Side-chain swaps in a minibinder against GrpE

The target was the protein GrpE from the Patescibacteria group: MSEENKILEENKILAQKIEELNKKCDEYLSGWKRAKADYLNLEKEMSRAKEEWIKFSNWDFISELISVLDSFDKAISHIPSEDSSNPWVKGLINIKNQFENILKNQGLEKIKTLGEKFNPDYHEVIKKKGEGEKIVEEVQSGYLYQGRLLRPAKVVIG

The starting design was a 64-residue minibinder: MEEVKEIIEELKKLIKPGDFDDFMKEILEELLEIFERNERSPNGEFAMPFLIYLIPFFAHYPRR

Folding the sequences together gives this model.
């Protein structure tokens, strides 16, 4: 076998090896591109989840503060009508309003009731006074926090 | 956290014998209980705006 034929055979073997290595490189590149895409998608999903977690991190604390709003309502409901113009009554109402404003700025919203049509997504019927579906009385205030139902309003329809 | 605890203690000093009606005393006691339960949690920092707003108002609350 001539020296020239031996070199040609070795070149064919090297060319096949190069082709095999190139194929493997393409396979690894495709896998790397997929893994990179998956990582970027996961990072995007984690960022969105973190934003929601921060938004709702005070859920339990806000829920406790709603009981304070109930206590204000209870105190106001027990004020005799002859005292309604008294400065300490006006002070009590002003404190409640300021407290509600602070909570509103944090994402708390009071559910509308009187004159509204009953909506089971926001209201809970405790009594019916007639055959209508309009809310005629609010027994307990309901709230949304950050757009989600924290507590339904307890109402009377009629 | 230490700031929330200090503010809670200032609010307790505003609760003087005979200064508030039964309504307001009940509300103040409920607020203090809620804030004390939350003073060691991340929620305590969230309490600061409420507490800052309440101190001057309770200090000037008109009496019966």
């Amino acid at each position: 076998m001539s020296e020239e034929n031996k070199i040609l055979e070795e070149n064919k073997i090297l060319a096949q090896k190069i082709e095999e290595l190139n194929k493997k490189c393409d396979e690894y590149l495709s896998g790397w591109k997929r893994a990179k895409a998956d990582y970027l998608n996961l990072e995007k999903e984690m960022s969105r989840a973190k934003e929601e977690w921060i938004k709702f991190s005070n859920w339990d604390f806000i829920s406790e503060l709603i009981s304070v709003l109930d206590s204000f309502d209870k105190a106001i409901s027990h004020i005799p009508s002859e005292d309604s113009s008294n400065p300490w009554v006006k002070g009590l109402i002003n404190i409640k309003n300021q407290f509600e404003n602070i909570l509103k700025n944090q994402g708390l919203e009071k559910i509308k009731t009187l004159g509204e049509k009953f909506n089971p997504d926001y209201h809970e019927v405790i009594k019916k006074k007639g055959e209508g579906e309009k809310i005629v009385e609010e027994v307990q205030s309901g709230y949304l926090y950050q757009g989600r139902l924290l507590r339904p309003a307890k109402v009377v329809i009629g | 956290m230490e700031e929330v605890k200090e503010i809670i203690e200032e609010l307790k000093k505003l609760i003087k014998p005979g200064d508030f009606d039964d309504f307001m005393k009940e509300i103040l006691e409920e607020l203090l209980e809620i804030f004390e339960r939350n003073e060691r949690s991340p929620n305590g920092e969230f309490a600061m705006p409420f507490l800052i707003y309440l101190i001057p108002f309770f200090a000037h609350y008109p009496r019966r």

The site lay on the target's helices between S57 and Q106, with Y145 contributed by a strand. It combined nonpolar residues, such as F61, L65, W88, I95, F99 and I102, with polar ones, such as E64, S71 and Q98. All structures and outcomes described here came from computational prediction and were not tested experimentally. Each candidate carried swaps in the binder and was compared with its parent, the best design up to that point. The first parent was the starting design, which could not be placed reliably on the target.

Applied to the starting design, E26->D in helix 2 and F46->K in helix 3 were predicted to disfavor binding. The swaps shortened an acid and replaced an aromatic ring with a positive charge. Neither design had a dependable pose, so contacts could not explain the difference.

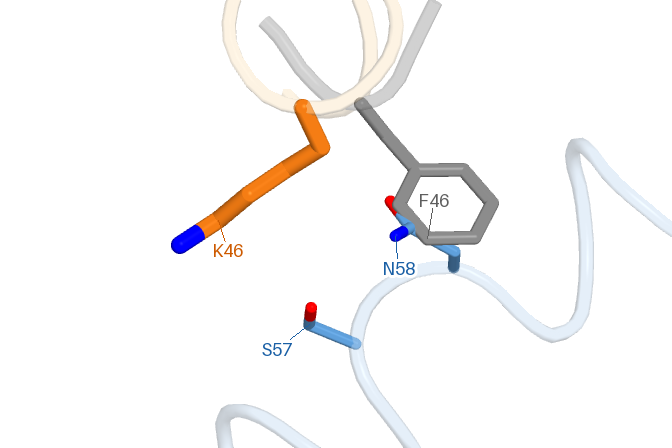
F46->K near target S57 and N58, with the old binder laid onto the new pose, the old side chain in gray, the new one in orange and target residues in blue. In every panel, a dashed line is a polar contact in that particular model; a bond that most other predictions lack is treated as absent in the text.

The predicted effect of D21->N and A47->V on binding was strongly favorable, and this candidate became the parent. A defined pose now emerged, although N21, in a loop, made no lasting contact and V47, in helix 3, only grazed target L65 and I102. Removing a charge or adding nonpolar bulk may have helped the binder settle, but the two effects were not separated.

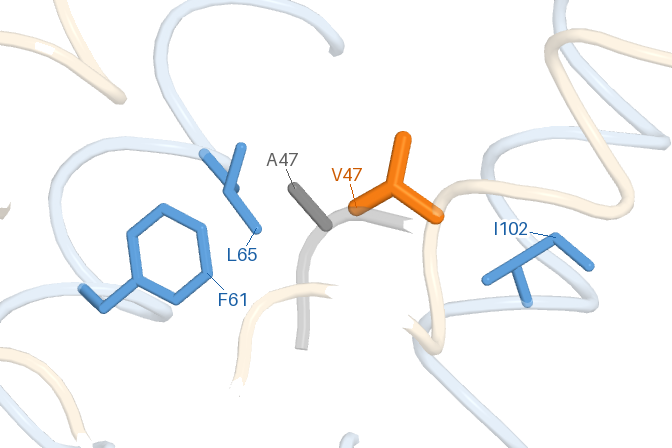
A47->V with target F61, L65 and I102.

In the model, F50->L and L54->I, both in helix 3, appeared to leave the binder worse at binding the target. F50 had rested against target I95, Q98, F99 and I102. In a shifted pose, the smaller leucine kept F99 and I102 and reached L65, while I54 added F99 to the existing contact with I95. Both remained in the interface, suggesting that nonpolar character alone did not ensure a good fit.

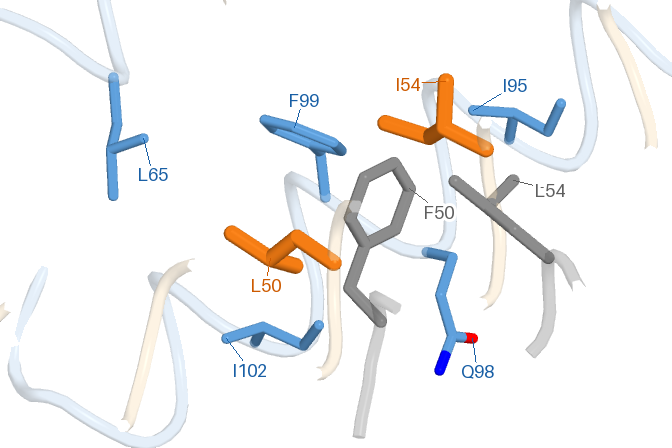
F50->L and L54->I with target L65, I95, Q98, F99 and I102.

With F23->V, F46->Y and F50->L made together, binding was expected to be much poorer. No reliable pose remained. In the parent, F23 of helix 2 had covered target S71, F72, A75 and L92, and F46 had lain against target F61, I62, L65, I102 and Q106. Shrinking two contacting side chains while adding a hydroxyl to a third plausibly disturbed the packing in several places.

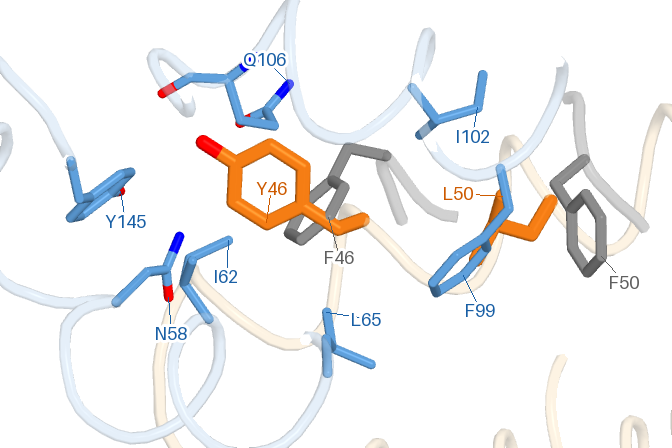
F46->Y and F50->L, laid onto the parent's pose, with target N58, I62, L65, F99, I102, Q106 and Y145.

Edited by Y53->K and F57->M, the binder was predicted to bind far less strongly. Both helix 3 rings had touched target I95, and Y53 had also met Q98. The pose shifted, and neither replacement held a contact. A charged lysine seemed a poor substitute for a ring beside I95, though its share of the loss was unknown.

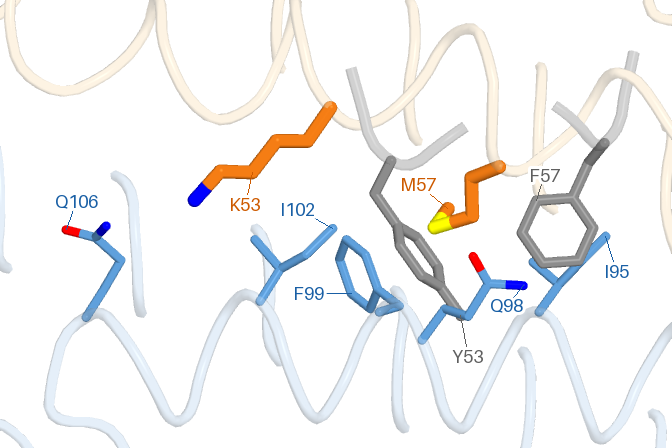
Y53->K and F57->M, with the old binder laid onto the new pose, near target I95, Q98, F99, I102 and Q106.

Introduced into the parent, N38->W, N43->R and F57->M loosened the modelled binding. W38, in helix 2, kept the asparagine's packing on target F61 and hydrogen bond to E64, and added D60. The loop residue R43 bonded to the backbone of target S57, and M57 reached target Q98 as well as I95. As the pose shifted, however, binder F20 left target L92 and I95. The added contacts thus brought no net benefit.

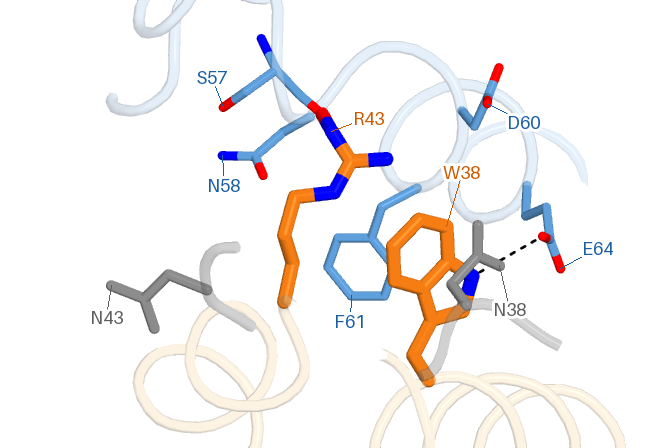
N38->W and N43->R with target S57, N58, D60, F61 and E64.

Applied together, F23->I and F46->Y strongly disfavored binding in the prediction. The binder lost its defined pose even with F50 intact. Isoleucine may have been too small to span the surface that F23 had covered, or the tyrosine hydroxyl may have suited the largely nonpolar surroundings of position 46 poorly.

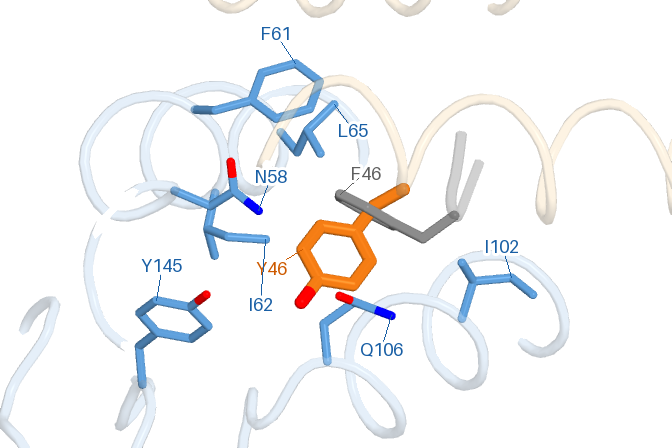
F46->Y, laid onto the parent's pose, with target N58, F61, I62, L65, I102, Q106 and Y145.

The computed effect of F50->L and Y53->K was highly detrimental. This candidate could not be placed with confidence. The two rings, about one helical turn apart, had shared target I95 and Q98, so replacing both probably broke up a continuous packing surface.

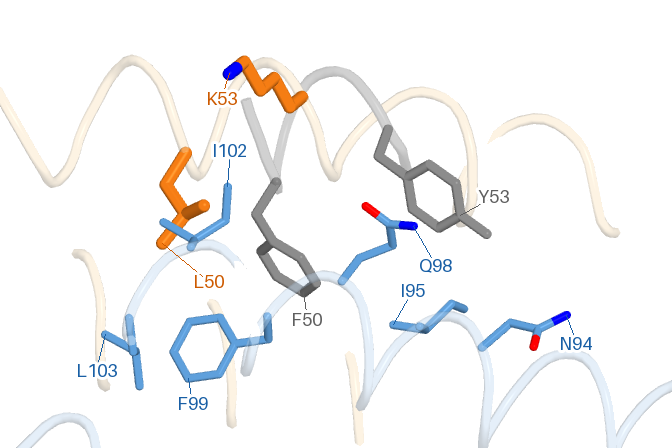
F50->L and Y53->K, laid onto the parent's pose, with target N94, I95, Q98, F99, I102 and L103.

In the model, M1->F and R37->T left the binder less able to bind. Position 1 had no stable contact with either side chain. R37, in helix 2, had formed a salt bridge with target E64, which the short, neutral threonine could not reproduce, and the binder took up a different pose. The lost charge pair was the likelier cause.

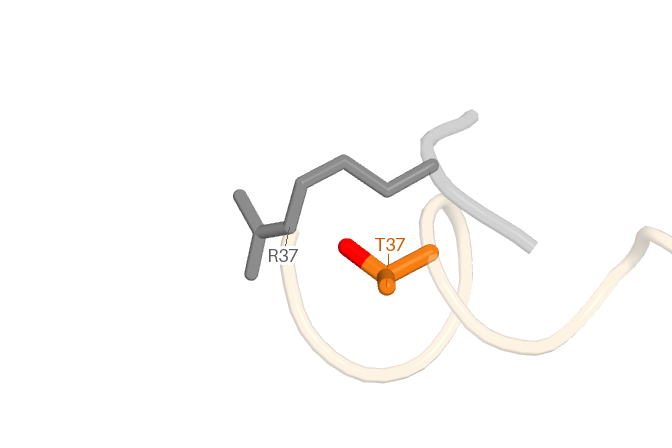
R37->T, with the old binder laid onto the new pose and no target residue close enough to be drawn.

If F20->L and F46->Y were made, binding was likely to be poorer, according to the prediction. In its loop, L20 kept target W88 but lost the phenylalanine's contacts with L92 and I95. Y46 touched the same target residues as F46, and binder F57 gained target W88 and G91. Tyrosine could therefore be accommodated in this pose, and the visible loss lay at position 20.

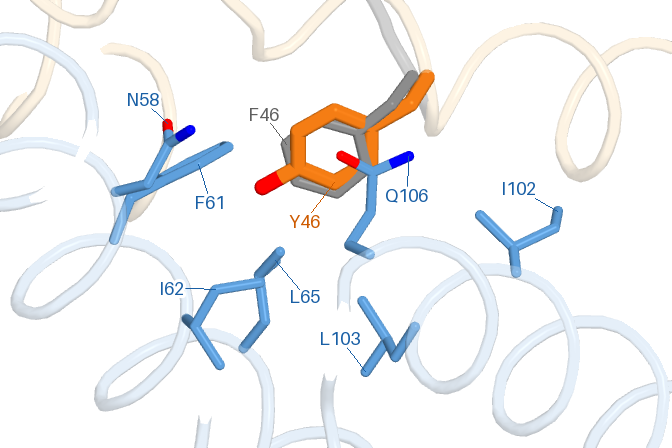
F46->Y with target N58, F61, I62, L65, I102, L103 and Q106.

Edited by E30->D, F46->I and F57->M, the binder was expected to bind much more strongly, and all three swaps were carried into the new parent. D30, in helix 2, only brushed target S71, whereas the glutamate had hydrogen-bonded to S67 and S71 and touched V68. I46 kept target F61, I62 and Q106, giving up L65 and I102 and gaining N58, while M57 lay along target N94, I95 and Q98. In the shifted pose, binder I27 met target S71, V47 met target F61 and F50 met target L65.

The smaller side chains at 30 and 46 may have let the helices seat better, but no swap was isolated, and M57 had also appeared in two weaker candidates. Binder F20 again left target L92 and I95, so those contacts were evidently dispensable here.

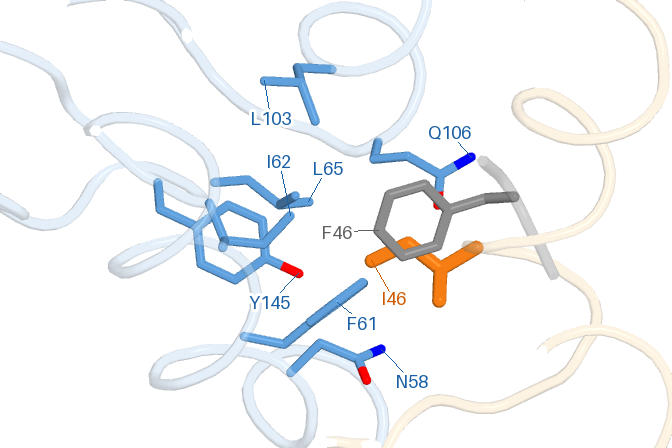
F46->I with target N58, F61, I62, L65, L103, Q106 and Y145.

Built into this parent, I8->V, M24->I and I46->Y greatly loosened the predicted binding. No trustworthy pose was found. I8, in helix 1, had made no regular target contact, and M24, in helix 2, had only skimmed target L92 and I95. The bulky tyrosine in place of the well-packed I46 was the most obvious suspect, although the other swaps could have affected the binder's fold.

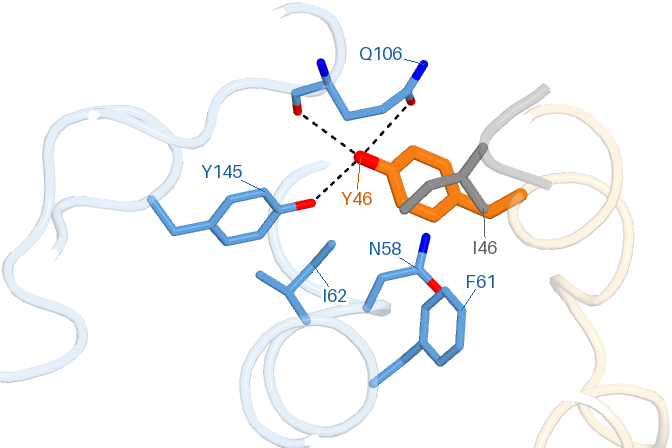
I46->Y with target N58, F61, I62, Q106 and Y145.

Applied to the parent, N38->W, L54->I and P62->L were predicted to disfavor binding heavily. W38 again added target D60, and I54 added target I102 to Q98 and F99. The loop residue P62 had sat against target P87 and W88, but leucine did not, and neighboring binder Y61 lost its hydrogen bond to the W88 backbone. Binder P49 and Y53 also lost contacts. The rigid proline may have been holding the loop in position.

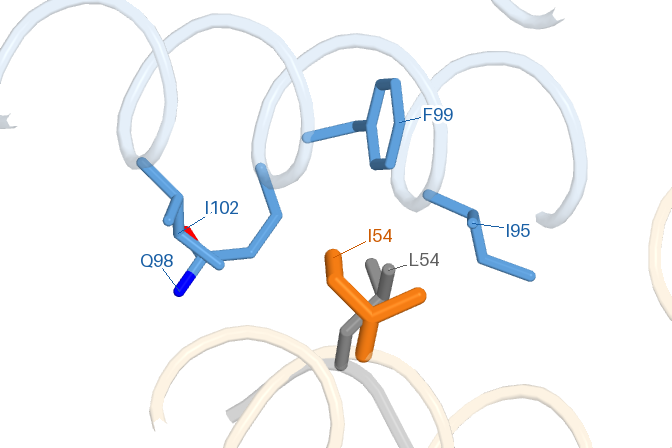
L54->I with target I95, Q98, F99 and I102.

The modelled effect of N43->R and F50->L was severely detrimental. N43 had hardly reached the target, whereas R43 hydrogen-bonded to target N58 and the S57 backbone and lay against F61. L50 kept target F99 and I102 but lost L65. The pose moved, separating binder F35 from target F61, N38 from target E64 and I46 from target N58. New polar bonds at the edge apparently could not offset this rearrangement.

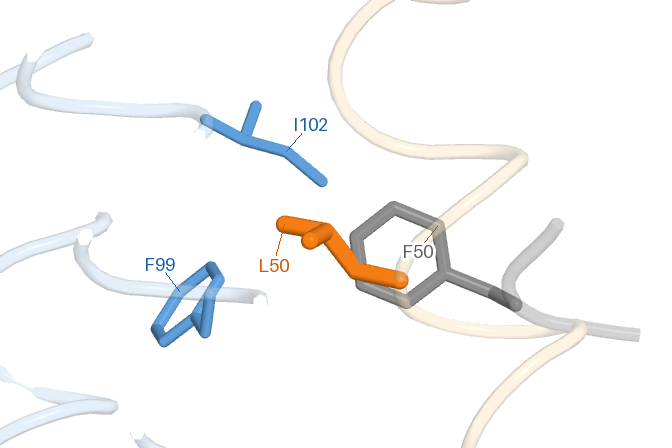
F50->L, with the old binder laid onto the new pose, near target F99 and I102.

In the model, M24->I, I46->Y and F58->M made the binder far worse at binding. The pose again became indeterminate, and with it went the packing of F58, in helix 3, on target I95. Because I24 and Y46 had already occurred together in a candidate without a pose, little could be concluded about M58 itself.

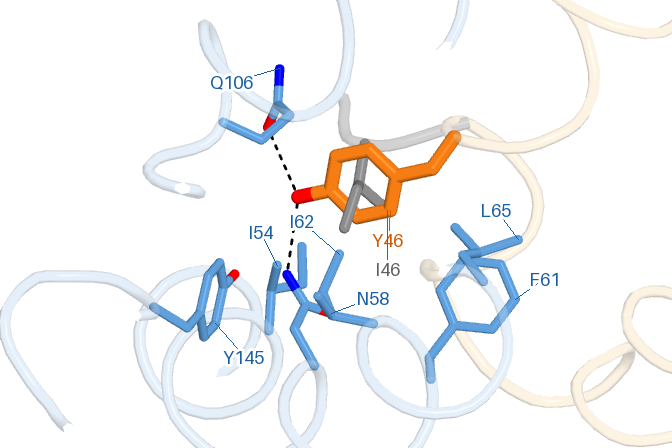
I46->Y with target I54, N58, F61, I62, L65, Q106 and Y145.

With N38->W and Y61->F, binding was expected to be substantially poorer. The phenylalanine preserved the tyrosine's packing on target W88, G91, L92 and I95, but the hydrogen bond to the W88 backbone disappeared. W38 lay on target D60 and F61, this time without bonding to E64, and binder I46, V47 and P49 each lost a contact. The result suggested that polar anchors at opposite ends of the interface helped align its nonpolar center.

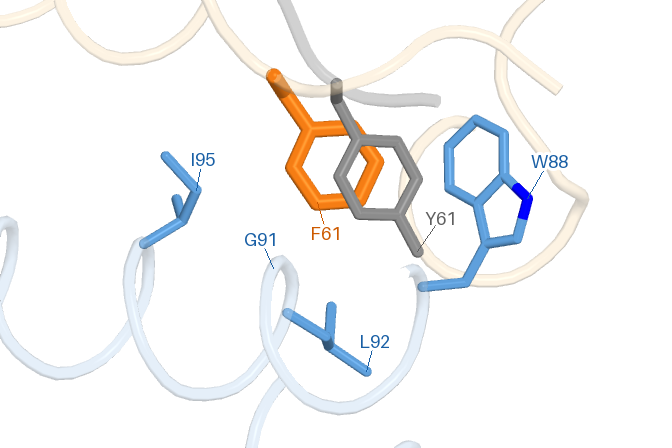
Y61->F with target W88, G91, L92 and I95.

Edited by N21->F and P62->Y, the binder was predicted to bind much less strongly. It had no convincing pose. Both loop positions had adjoined target W88, N21 only marginally, so two large rings may have crowded that area. Removing the proline may also have freed the loop.

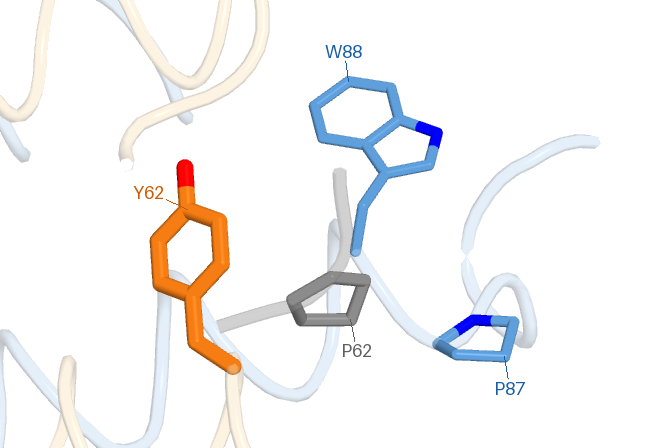
P62->Y, laid onto the parent's pose, with target P87 and W88.

Introduced together, F50->L and L51->S sharply weakened the computed binding. The model could no longer position the binder. F50 had bridged target L65, F99 and I102, whereas L51 had no persistent target contact. A small polar serine might have destabilized helix 3, compounding the loss of the adjacent ring.

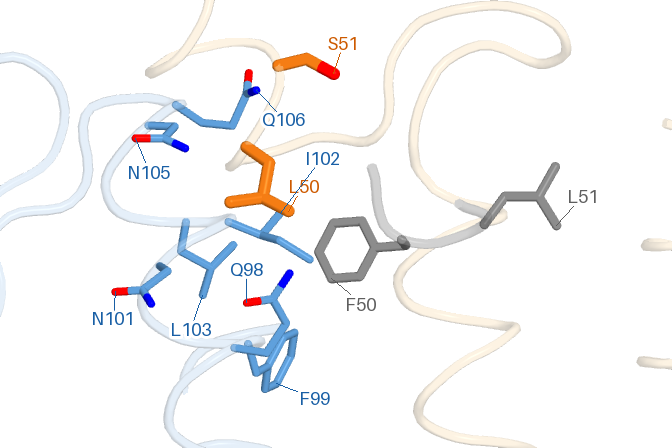
F50->L and L51->S, laid onto the parent's pose, with target Q98, F99, N101, I102, L103, N105 and Q106.

Applied to the parent, N43->R and I46->Y strongly disfavored predicted binding. No pose could be trusted. Both original residues had faced target N58, and enlarging them together may have overfilled that end of the site.

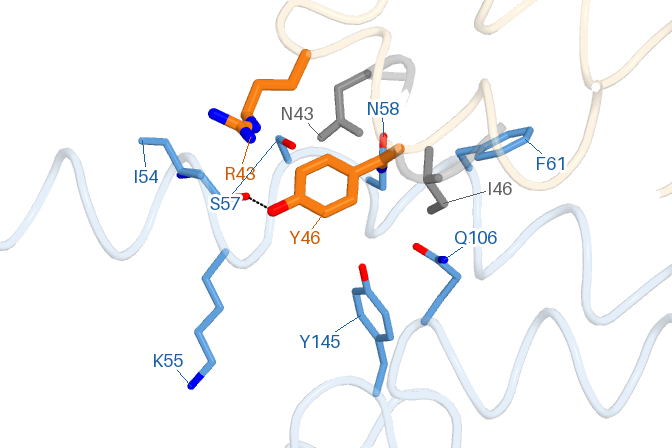
N43->R and I46->Y with target I54, K55, S57, N58, F61, Q106 and Y145.

The best design overall carried D21->N, E30->D, F46->I, A47->V and F57->M. It had a confidently modelled interface and was predicted to bind far better than the starting design.

Its sequence was: MEEVKEIIEELKKLIKPGDFNDFMKEILEDLLEIFERNERSPNGEIVMPFLIYLIPMFAHYPRR

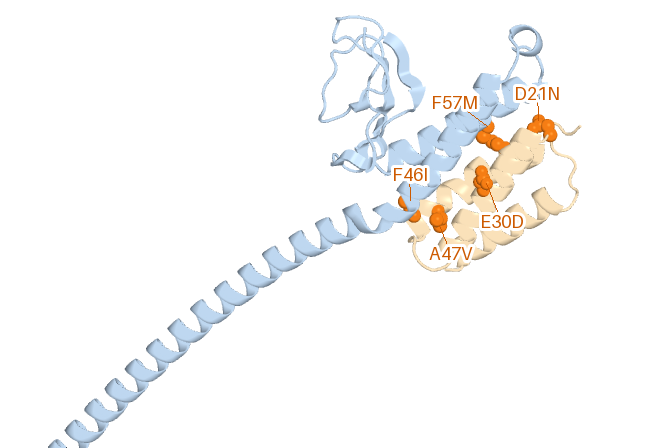
The final complex, with the target in pale blue, the binder in pale orange and side chains that differ from the start as orange spheres.

Taken together, the predictions favored a broad nonpolar face built from binder helices 2 and 3, with the caveat that no swap was tested alone. On helix 2, F23 covered target A75, H78 and W88, and I27 met target S71 and F72. Binder I34, F35, P42 and V47 gathered around target F61. On helix 3, the preferred residues were a compact isoleucine at 46 against target F61 and I62, a phenylalanine at 50 across target L65, F99 and I102, and Y53, L54, M57 and F58 along the target's N94 to F99 stretch.

The predictions also favored polar anchors at both ends: binder R37 and N38 paired with target E64, and a tyrosine at 61 bonded to the backbone of target W88, with proline beside it at 62. Less promising, always in combination with other swaps, were smaller side chains at 23 and 50, tyrosine or lysine at 46, lysine at 53, isoleucine at 24 or 54, and removal of the R37 charge, the Y61 hydroxyl or P62. Bulky residues at 38 and 43 added local contacts but never appeared in a candidate predicted to improve on its parent.